The target is an HTH merR-type domain-containing protein from Lactobacillaceae: MKIDAVAKQFNISTATIRYYEREGLLGPVKRVNSIRQFESTDLDRIDFILCVKECGMTLGQIKYFLAIYQKGDDTIGERLTILQDQLVQSEEKVKQLKRSMQHLKTKIEDVKQLQVK

The starting binder is a nanobody (VHH): EVQLVESGGGVVQPGGSLRLSCAASGFTISDYSMYWYRQAAGIERELIAYILSKGVYDYVDSVKGRFTISRDNSENTMYLQMNSLRAEDTGLYYCARGVGFFLAKSVPVSAFKHWGQGTLVTVSS

Computed backbone of the complex, before any changes:
Amino acid sequence: MKIDAVAKQFNISTATIRYYEREGLLGPVKRVNSIRQFESTDLDRIDFILCVKECGMTLGQIKYFLAIYQKGDDTIGERLTILQDQLVQSEEKVKQLKRSMQHLKTKIEDVKQLQVK
Amino acid sequence: EVQLVESGGGVVQPGGSLRLSCAASGFTISDYSMYWYRQAAGIERELIAYILSKGVYDYVDSVKGRFTISRDNSENTMYLQMNSLRAEDTGLYYCARGVGFFLAKSVPVSAFKHWGQGTLVTVSS
Repeated sequence: MKIDAVAKQFNISTATIRYYEREGLLGPVKRVNSIRQFESTDLDRIDFILCVKECGMTLGQIKYFLAIYQKGDDTIGERLTILQDQLVQSEEKVKQLKRSMQHLKTKIEDVKQLQVK
Repeated sequence: EVQLVESGGGVVQPGGSLRLSCAASGFTISDYSMYWYRQAAGIERELIAYILSKGVYDYVDSVKGRFTISRDNSENTMYLQMNSLRAEDTGLYYCARGVGFFLAKSVPVSAFKHWGQGTLVTVSS
């Protein structure tokens, strides 16, 4: 798959994809006739980066995770800890959002009382 | 329990169409990369198409323009629409759930732990 199709399907810019390659978040992407050819493993990696970024990992944290991944199986325990810590942080955010939703429900009820009169 | 069940295979003439289904249970299909493979007699399983958790998809060159992969997250089902079928498309078609996104430069068959039982497609006159 060529870079323009990758960018379109992931709904990200080609500049973002080139940045990921430059910063080592992607391995060097194969070139055929000087044109980047993204294979399933490259697409899986972009998919992973976008998923964990959406969960709140910074690009620096993702870069570190991928760097220790490159070192092999000796880092599995550390990689697991990184993902588990991110899950705990995400659970904290869900708890905070639920409190905010409860506050909003109270405000909705307050405004409804104004309608009675 | 993770289960994958393929259906929609059959006998069709060259130039015909079939739609394969891969019904998933025990997991949410949109949380994983999903793959279609086929196996002709005496040949190893070959990758046909895949769709990633974020909906990105691609095909091998031999089926581009003829096959369309899709999924319906509300039915937890992946599809393969096969048009302009040829005799060389004959084989047993499998769906598979992806296991990891960093395991190898290519995705070998041995990397997958969850397969359906397959659905047979026969293209003959």

The site is mostly helical. Target residues Phe10, Leu43 and Phe48 offer nonpolar surface beside the acidic Asp44, Asp47 and Glu54. The starting binder engages it mainly through its CDR2 loop, with help from CDR1 and CDR3. Numbering is sequential along each chain, not by an antibody scheme. All structures here are computed, so every effect on binding is a prediction, not a measurement. Each trial mutates the parent sequence, the best design so far.

## Trial 1: p.Tyr50Trp + p.Gly55Pro

In CDR2, Tyr50 rests against target Ser40 and Leu43, while Gly55 grazes target Gln9. The pair of mutations is computed to be unfavorable. No reliable pose emerges; the larger indole may crowd the helix, or proline may strain the loop.

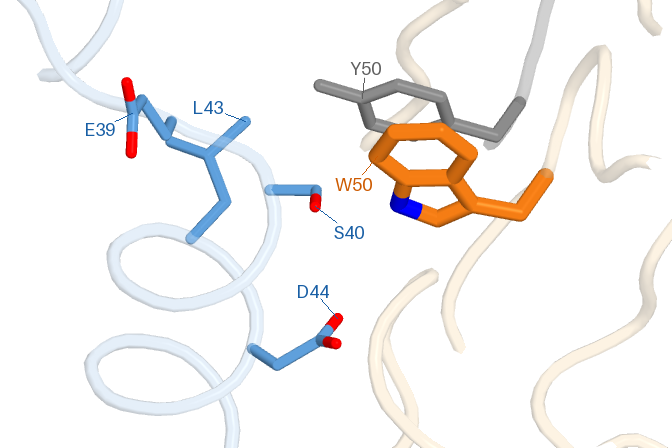
The p.Tyr50Trp mutation, old side chain gray and new orange, with target Glu39, Ser40, Leu43 and Asp44 in blue. Throughout, dashed lines are the polar contacts of just the one model drawn; a bond that most other predictions lack is treated as absent in the text.

## Trial 2: p.Leu52Ser

Binder Leu52, also in CDR2, lies against target Leu43, Asp44 and Asp47. With serine, predicted affinity is lower. The binder's placement is uncertain, but a small polar group probably cannot replace leucine's nonpolar packing.

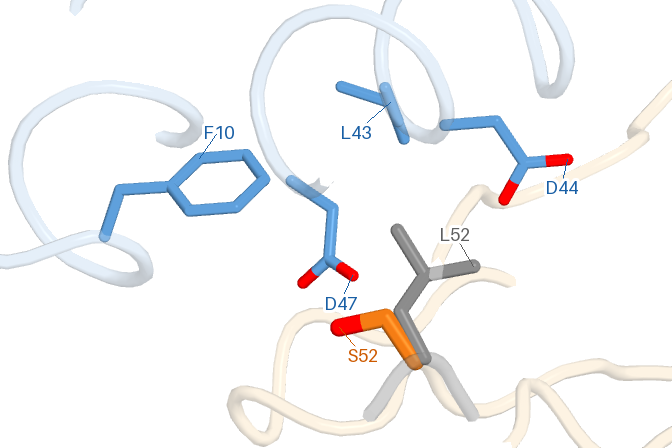
The p.Leu52Ser mutation near target Phe10, Leu43, Asp44 and Asp47.

## Trial 3: p.Leu52Glu

Glutamate now replaces the same leucine, beside target Leu43 and the two aspartates. The modelled interaction gets weaker, leaving the starting design as the parent sequence. There is no dependable pose, though repulsion between carboxylates is a plausible cause.

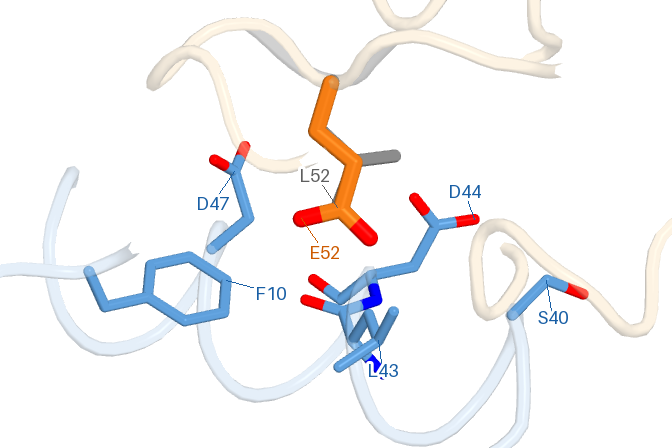
The p.Leu52Glu mutation near target Leu43, Asp44 and Asp47.

## Trial 4: p.Phe102Gly

This mutation removes a CDR3 ring that leans on target Phe48. Predicted affinity is higher, and Gly102 enters the parent sequence. Glycine only brushes target Asp44, Asp47 and Phe48. Binder Ser53 loses its hydrogen bond to target Asp47, and binder Phe101 leaves target Asp44.

Those losses do not explain the gain, but glycine may let the loop settle differently. In the new parent sequence, the backbones of Leu103 and Ala104 both hydrogen-bond to target Asp44.

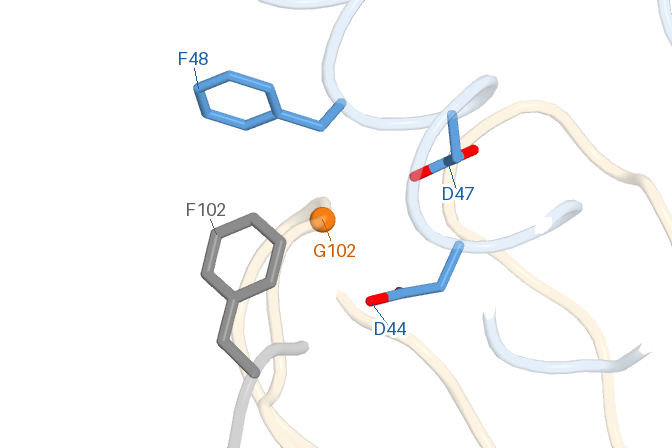
The p.Phe102Gly mutation near target Asp44, Asp47 and Phe48.

## Trial 5: p.Gly102Met

A long, flexible side chain goes where binder Gly102 skims the target helix. The change is computed to be unfavorable. Methionine makes only light contact with target Asp44 and Arg45, although binder Ser53 regains its bond to target Asp47. Since both methionine and phenylalanine trail glycine, this position probably needs compactness or backbone freedom.

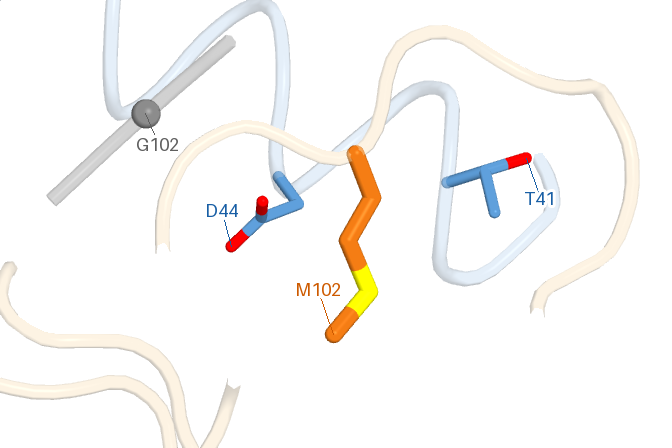
The p.Gly102Met mutation near target Thr41 and Asp44.

## Trial 6: p.Leu52Ile + p.Ala104Arg

Binder Leu52 now contacts target Leu43 and Asp47, and the backbone of binder Ala104 bonds to target Asp44. Predicted affinity is far lower after the double mutation. The complex is poorly defined. Isoleucine's branch near the backbone may fit badly, but its effect cannot be separated from arginine's.

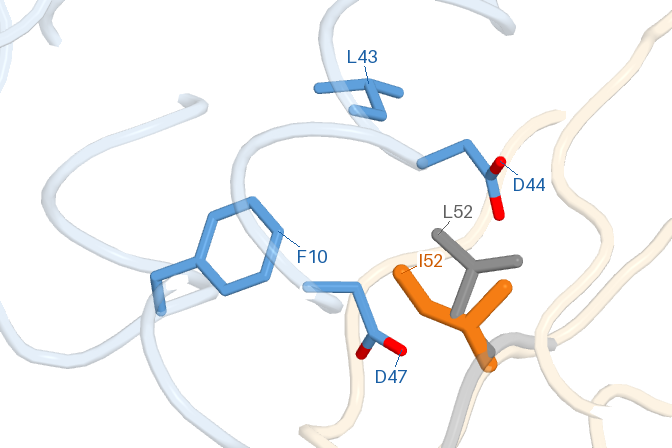
The p.Leu52Ile mutation near target Phe10, Leu43, Asp44 and Asp47.

## Trial 7: p.Tyr57Thr + p.Gly102Phe

Binder Tyr57 holds target Gln9 through packing and a backbone hydrogen bond, while binder Gly102 lightly touches target Asp44, Asp47 and Phe48. The modelled interaction gets much weaker, and no trustworthy pose remains. The starting design had a defined pose despite Phe102, which suggests that losing the tyrosine adds a cost of its own.

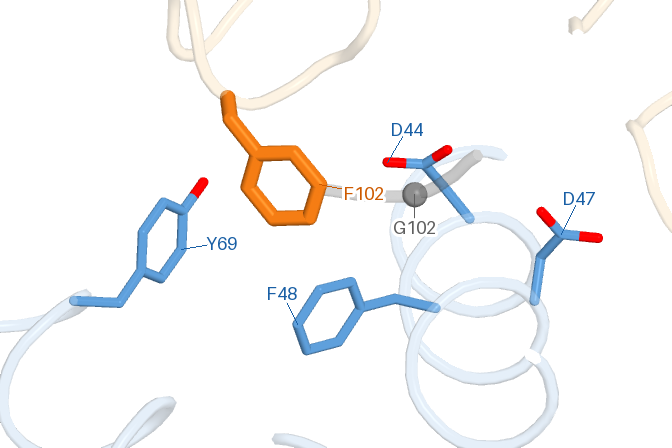
The p.Gly102Phe mutation near target Asp44, Asp47, Phe48 and Tyr69.

## Trial 8: p.Val56Asn

Val56 of CDR2 sits against target Gln9, Phe10 and Leu43. Asparagine here is computed to be strongly unfavorable. Its contacts cannot be assigned, but burying an amide against this largely nonpolar patch could leave hydrogen-bonding groups unsatisfied.

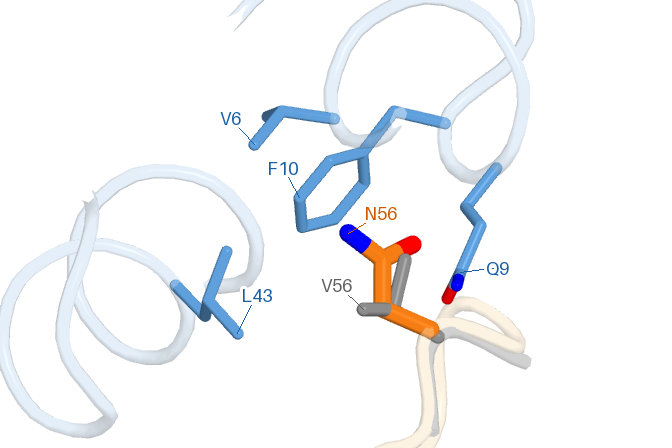
The p.Val56Asn mutation near target Val6, Gln9, Phe10 and Leu43.

## Trial 9: p.Leu103Phe

Leu103 of CDR3 nestles among target Phe48, Leu66 and Tyr69, with its backbone bonded to target Asp44. Predicted affinity is lower with phenylalanine. The ring keeps those packing partners and adds target Arg45, but the backbone bond disappears and binder Lys54 loses contact with target Phe10. Accommodating the extra bulk probably displaces the loop.

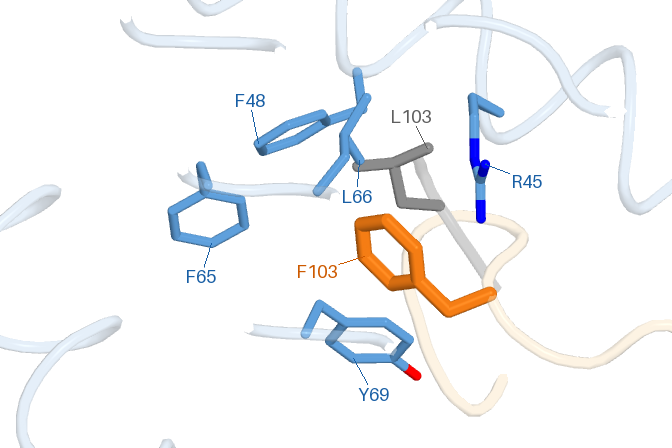
The p.Leu103Phe mutation near target Arg45, Phe48, Phe65, Leu66 and Tyr69.

## Trial 10: p.Val56Asn + p.Phe101Ile

Binder Val56 contacts target Gln9, Phe10 and Leu43, and binder Phe101 covers target Phe48, Cys51 and Val52. When both change, the modelled interaction gets far weaker. The pose is unresolved. Asn56 alone already carries a large penalty, so little can be concluded about Ile101.

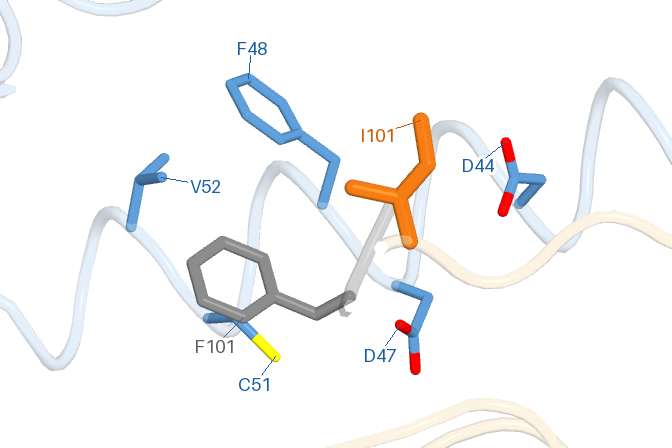
The p.Phe101Ile mutation near target Phe48, Cys51 and Val52.

## Trial 11: p.Ala104Gln

Binder Ala104 meets target Asp44 through a backbone hydrogen bond. Glutamine is computed to be favorable and joins the parent sequence. It keeps that bond and adds no contact, while binder Lys54 slips off target Phe10. The contacts leave this improvement unexplained.

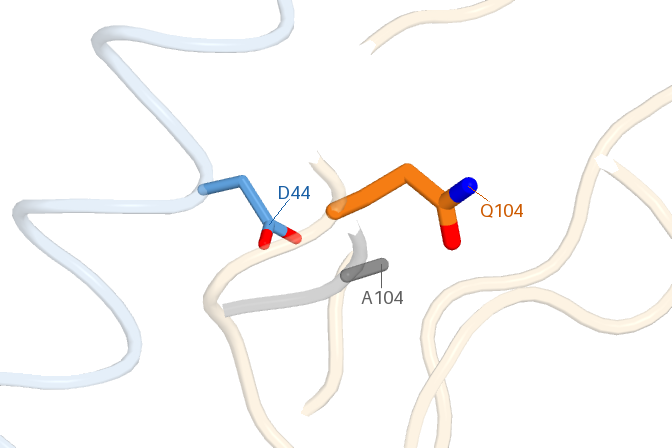
The p.Ala104Gln mutation near target Asp44.

## Trial 12: p.Ser53Leu

In this parent sequence, Ser53 only grazes target Asp47 and Cys51. Leucine makes the modelled interaction weaker. It gains packing against target Cys51 and a backbone bond to target Asp47, yet binder Leu103 loses its bond to target Asp44. A local gain in CDR2 may come at the expense of CDR3.

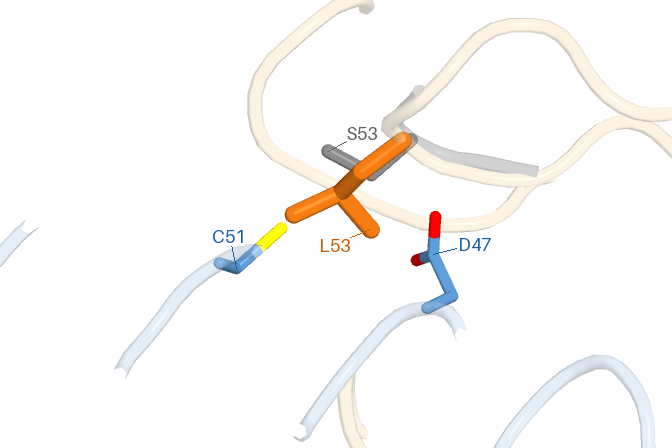
The p.Ser53Leu mutation near target Asp47 and Cys51.

## Trial 13: p.Val99Tyr

Val99 of CDR3 makes marginal contact with target Asp44. With tyrosine, predicted affinity is much lower. The ring finds no lasting partner on the target. Binder Phe101 loses target Cys51, and binder Leu103 loses both its bond to target Asp44 and its packing against target Arg45. The bulky residue probably disturbs the loop's shape.

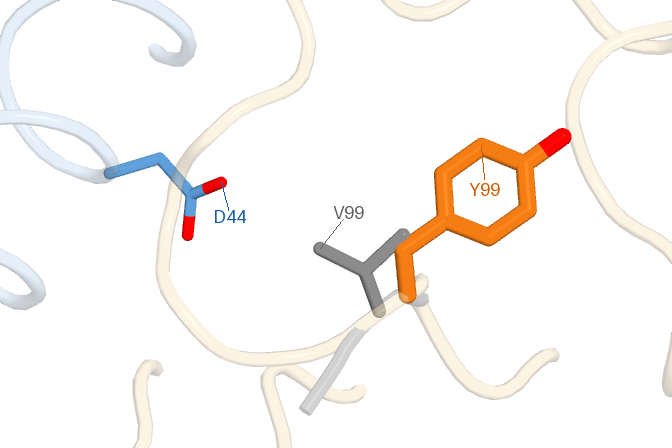
The p.Val99Tyr mutation near target Asp44.

## Trial 14: p.Val56Gly + p.Ser106Ile

Binder Val56 now rests on target Gln9 and Phe10, and Ser106 of CDR3 just reaches target Thr41. Predicted affinity is far higher, and both mutations are carried forward. Gly56 only brushes valine's former partners, and Ile106 has no consistent target contact.

Elsewhere, binder Ser53 gains a backbone bond to target Asp47, while binder Lys54 and Leu103 reach target Phe10 and Phe65, respectively. Binder Tyr50 releases target Leu43, and binder Lys105 releases target Tyr69. Glycine may let CDR2 reseat without burying an amide as asparagine would, or isoleucine may support CDR3. Neither mutation can be credited alone.

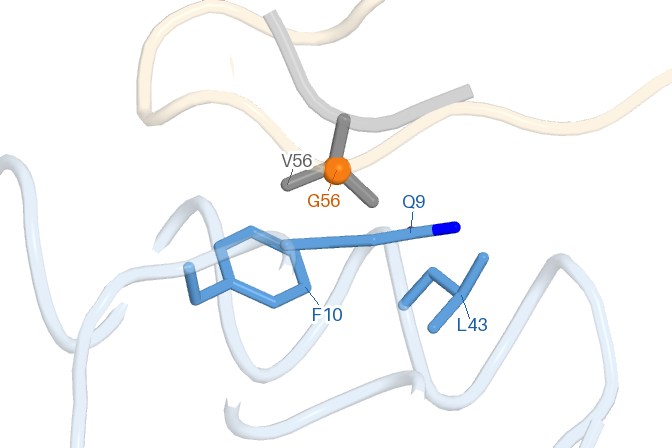
The p.Val56Gly mutation near target Gln9, Phe10 and Leu43.

## Trial 15: p.Ser53Ala + p.Leu103Phe

The backbones of binder Ser53 and Leu103 bond to target Asp47 and Asp44, respectively, and the leucine contacts target Arg45, Phe48, Phe65, Leu66 and Tyr69. This combination is computed to be highly unfavorable and yields no reliable pose. Phe103 was detrimental in an earlier parent sequence and probably contributes; alanine's share is unknown.

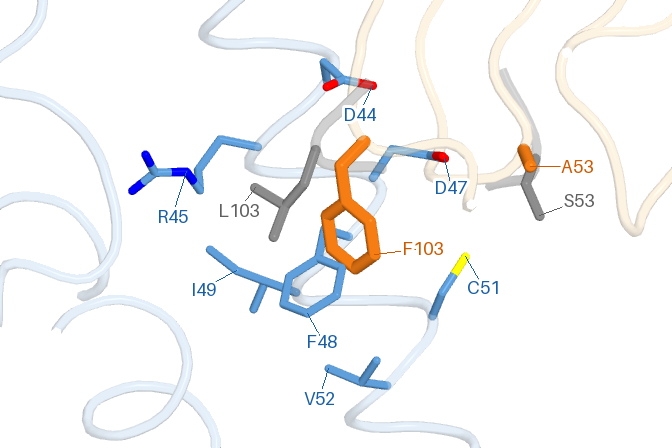
The p.Ser53Ala + p.Leu103Phe mutations near target Asp44, Arg45, Asp47, Phe48 and Cys51.

## The resulting design

The best design, from trial 14, carries p.Val56Gly + p.Phe102Gly + p.Ala104Gln + p.Ser106Ile: EVQLVESGGGVVQPGGSLRLSCAASGFTISDYSMYWYRQAAGIERELIAYILSKGGYDYVDSVKGRFTISRDNSENTMYLQMNSLRAEDTGLYYCARGVGFGLQKIVPVSAFKHWGQGTLVTVSS

Its predicted affinity is far higher than the starting design's, and its interface is modelled with moderate confidence.

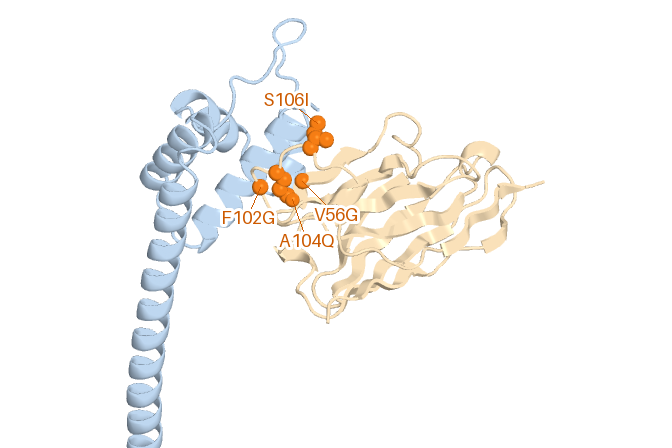
The final complex, target pale blue and binder pale orange, with side chains that differ from the start as orange spheres.

In the binder's CDR2, the predictions favor leucine at 52 against target Leu43 and Asp47, and serine at 53, bonded through its backbone to target Asp47. Binder Lys54 lays its long side chain along target Phe10, Leu50 and Cys51 and forms a salt bridge with target Glu54. Binder Tyr57 and Asp58 engage target Gln9 and Met1, respectively. Positions 54 and 58 are never varied, so their preferences are inferred from contacts.

In CDR3, the favored design places Phe101 on target Cys51 and Val52, and leucine rather than phenylalanine at 103 among target Phe48, Phe65, Leu66 and Tyr69. The backbones of binder Leu103 and Gln104 hold target Asp44. Around these anchors, the predictions favor Gly102, and Gly56 together with Ile106. They disfavor small polar or acidic residues at binder position 52, asparagine at 56, and added bulk at 53, 99, 102 or 103.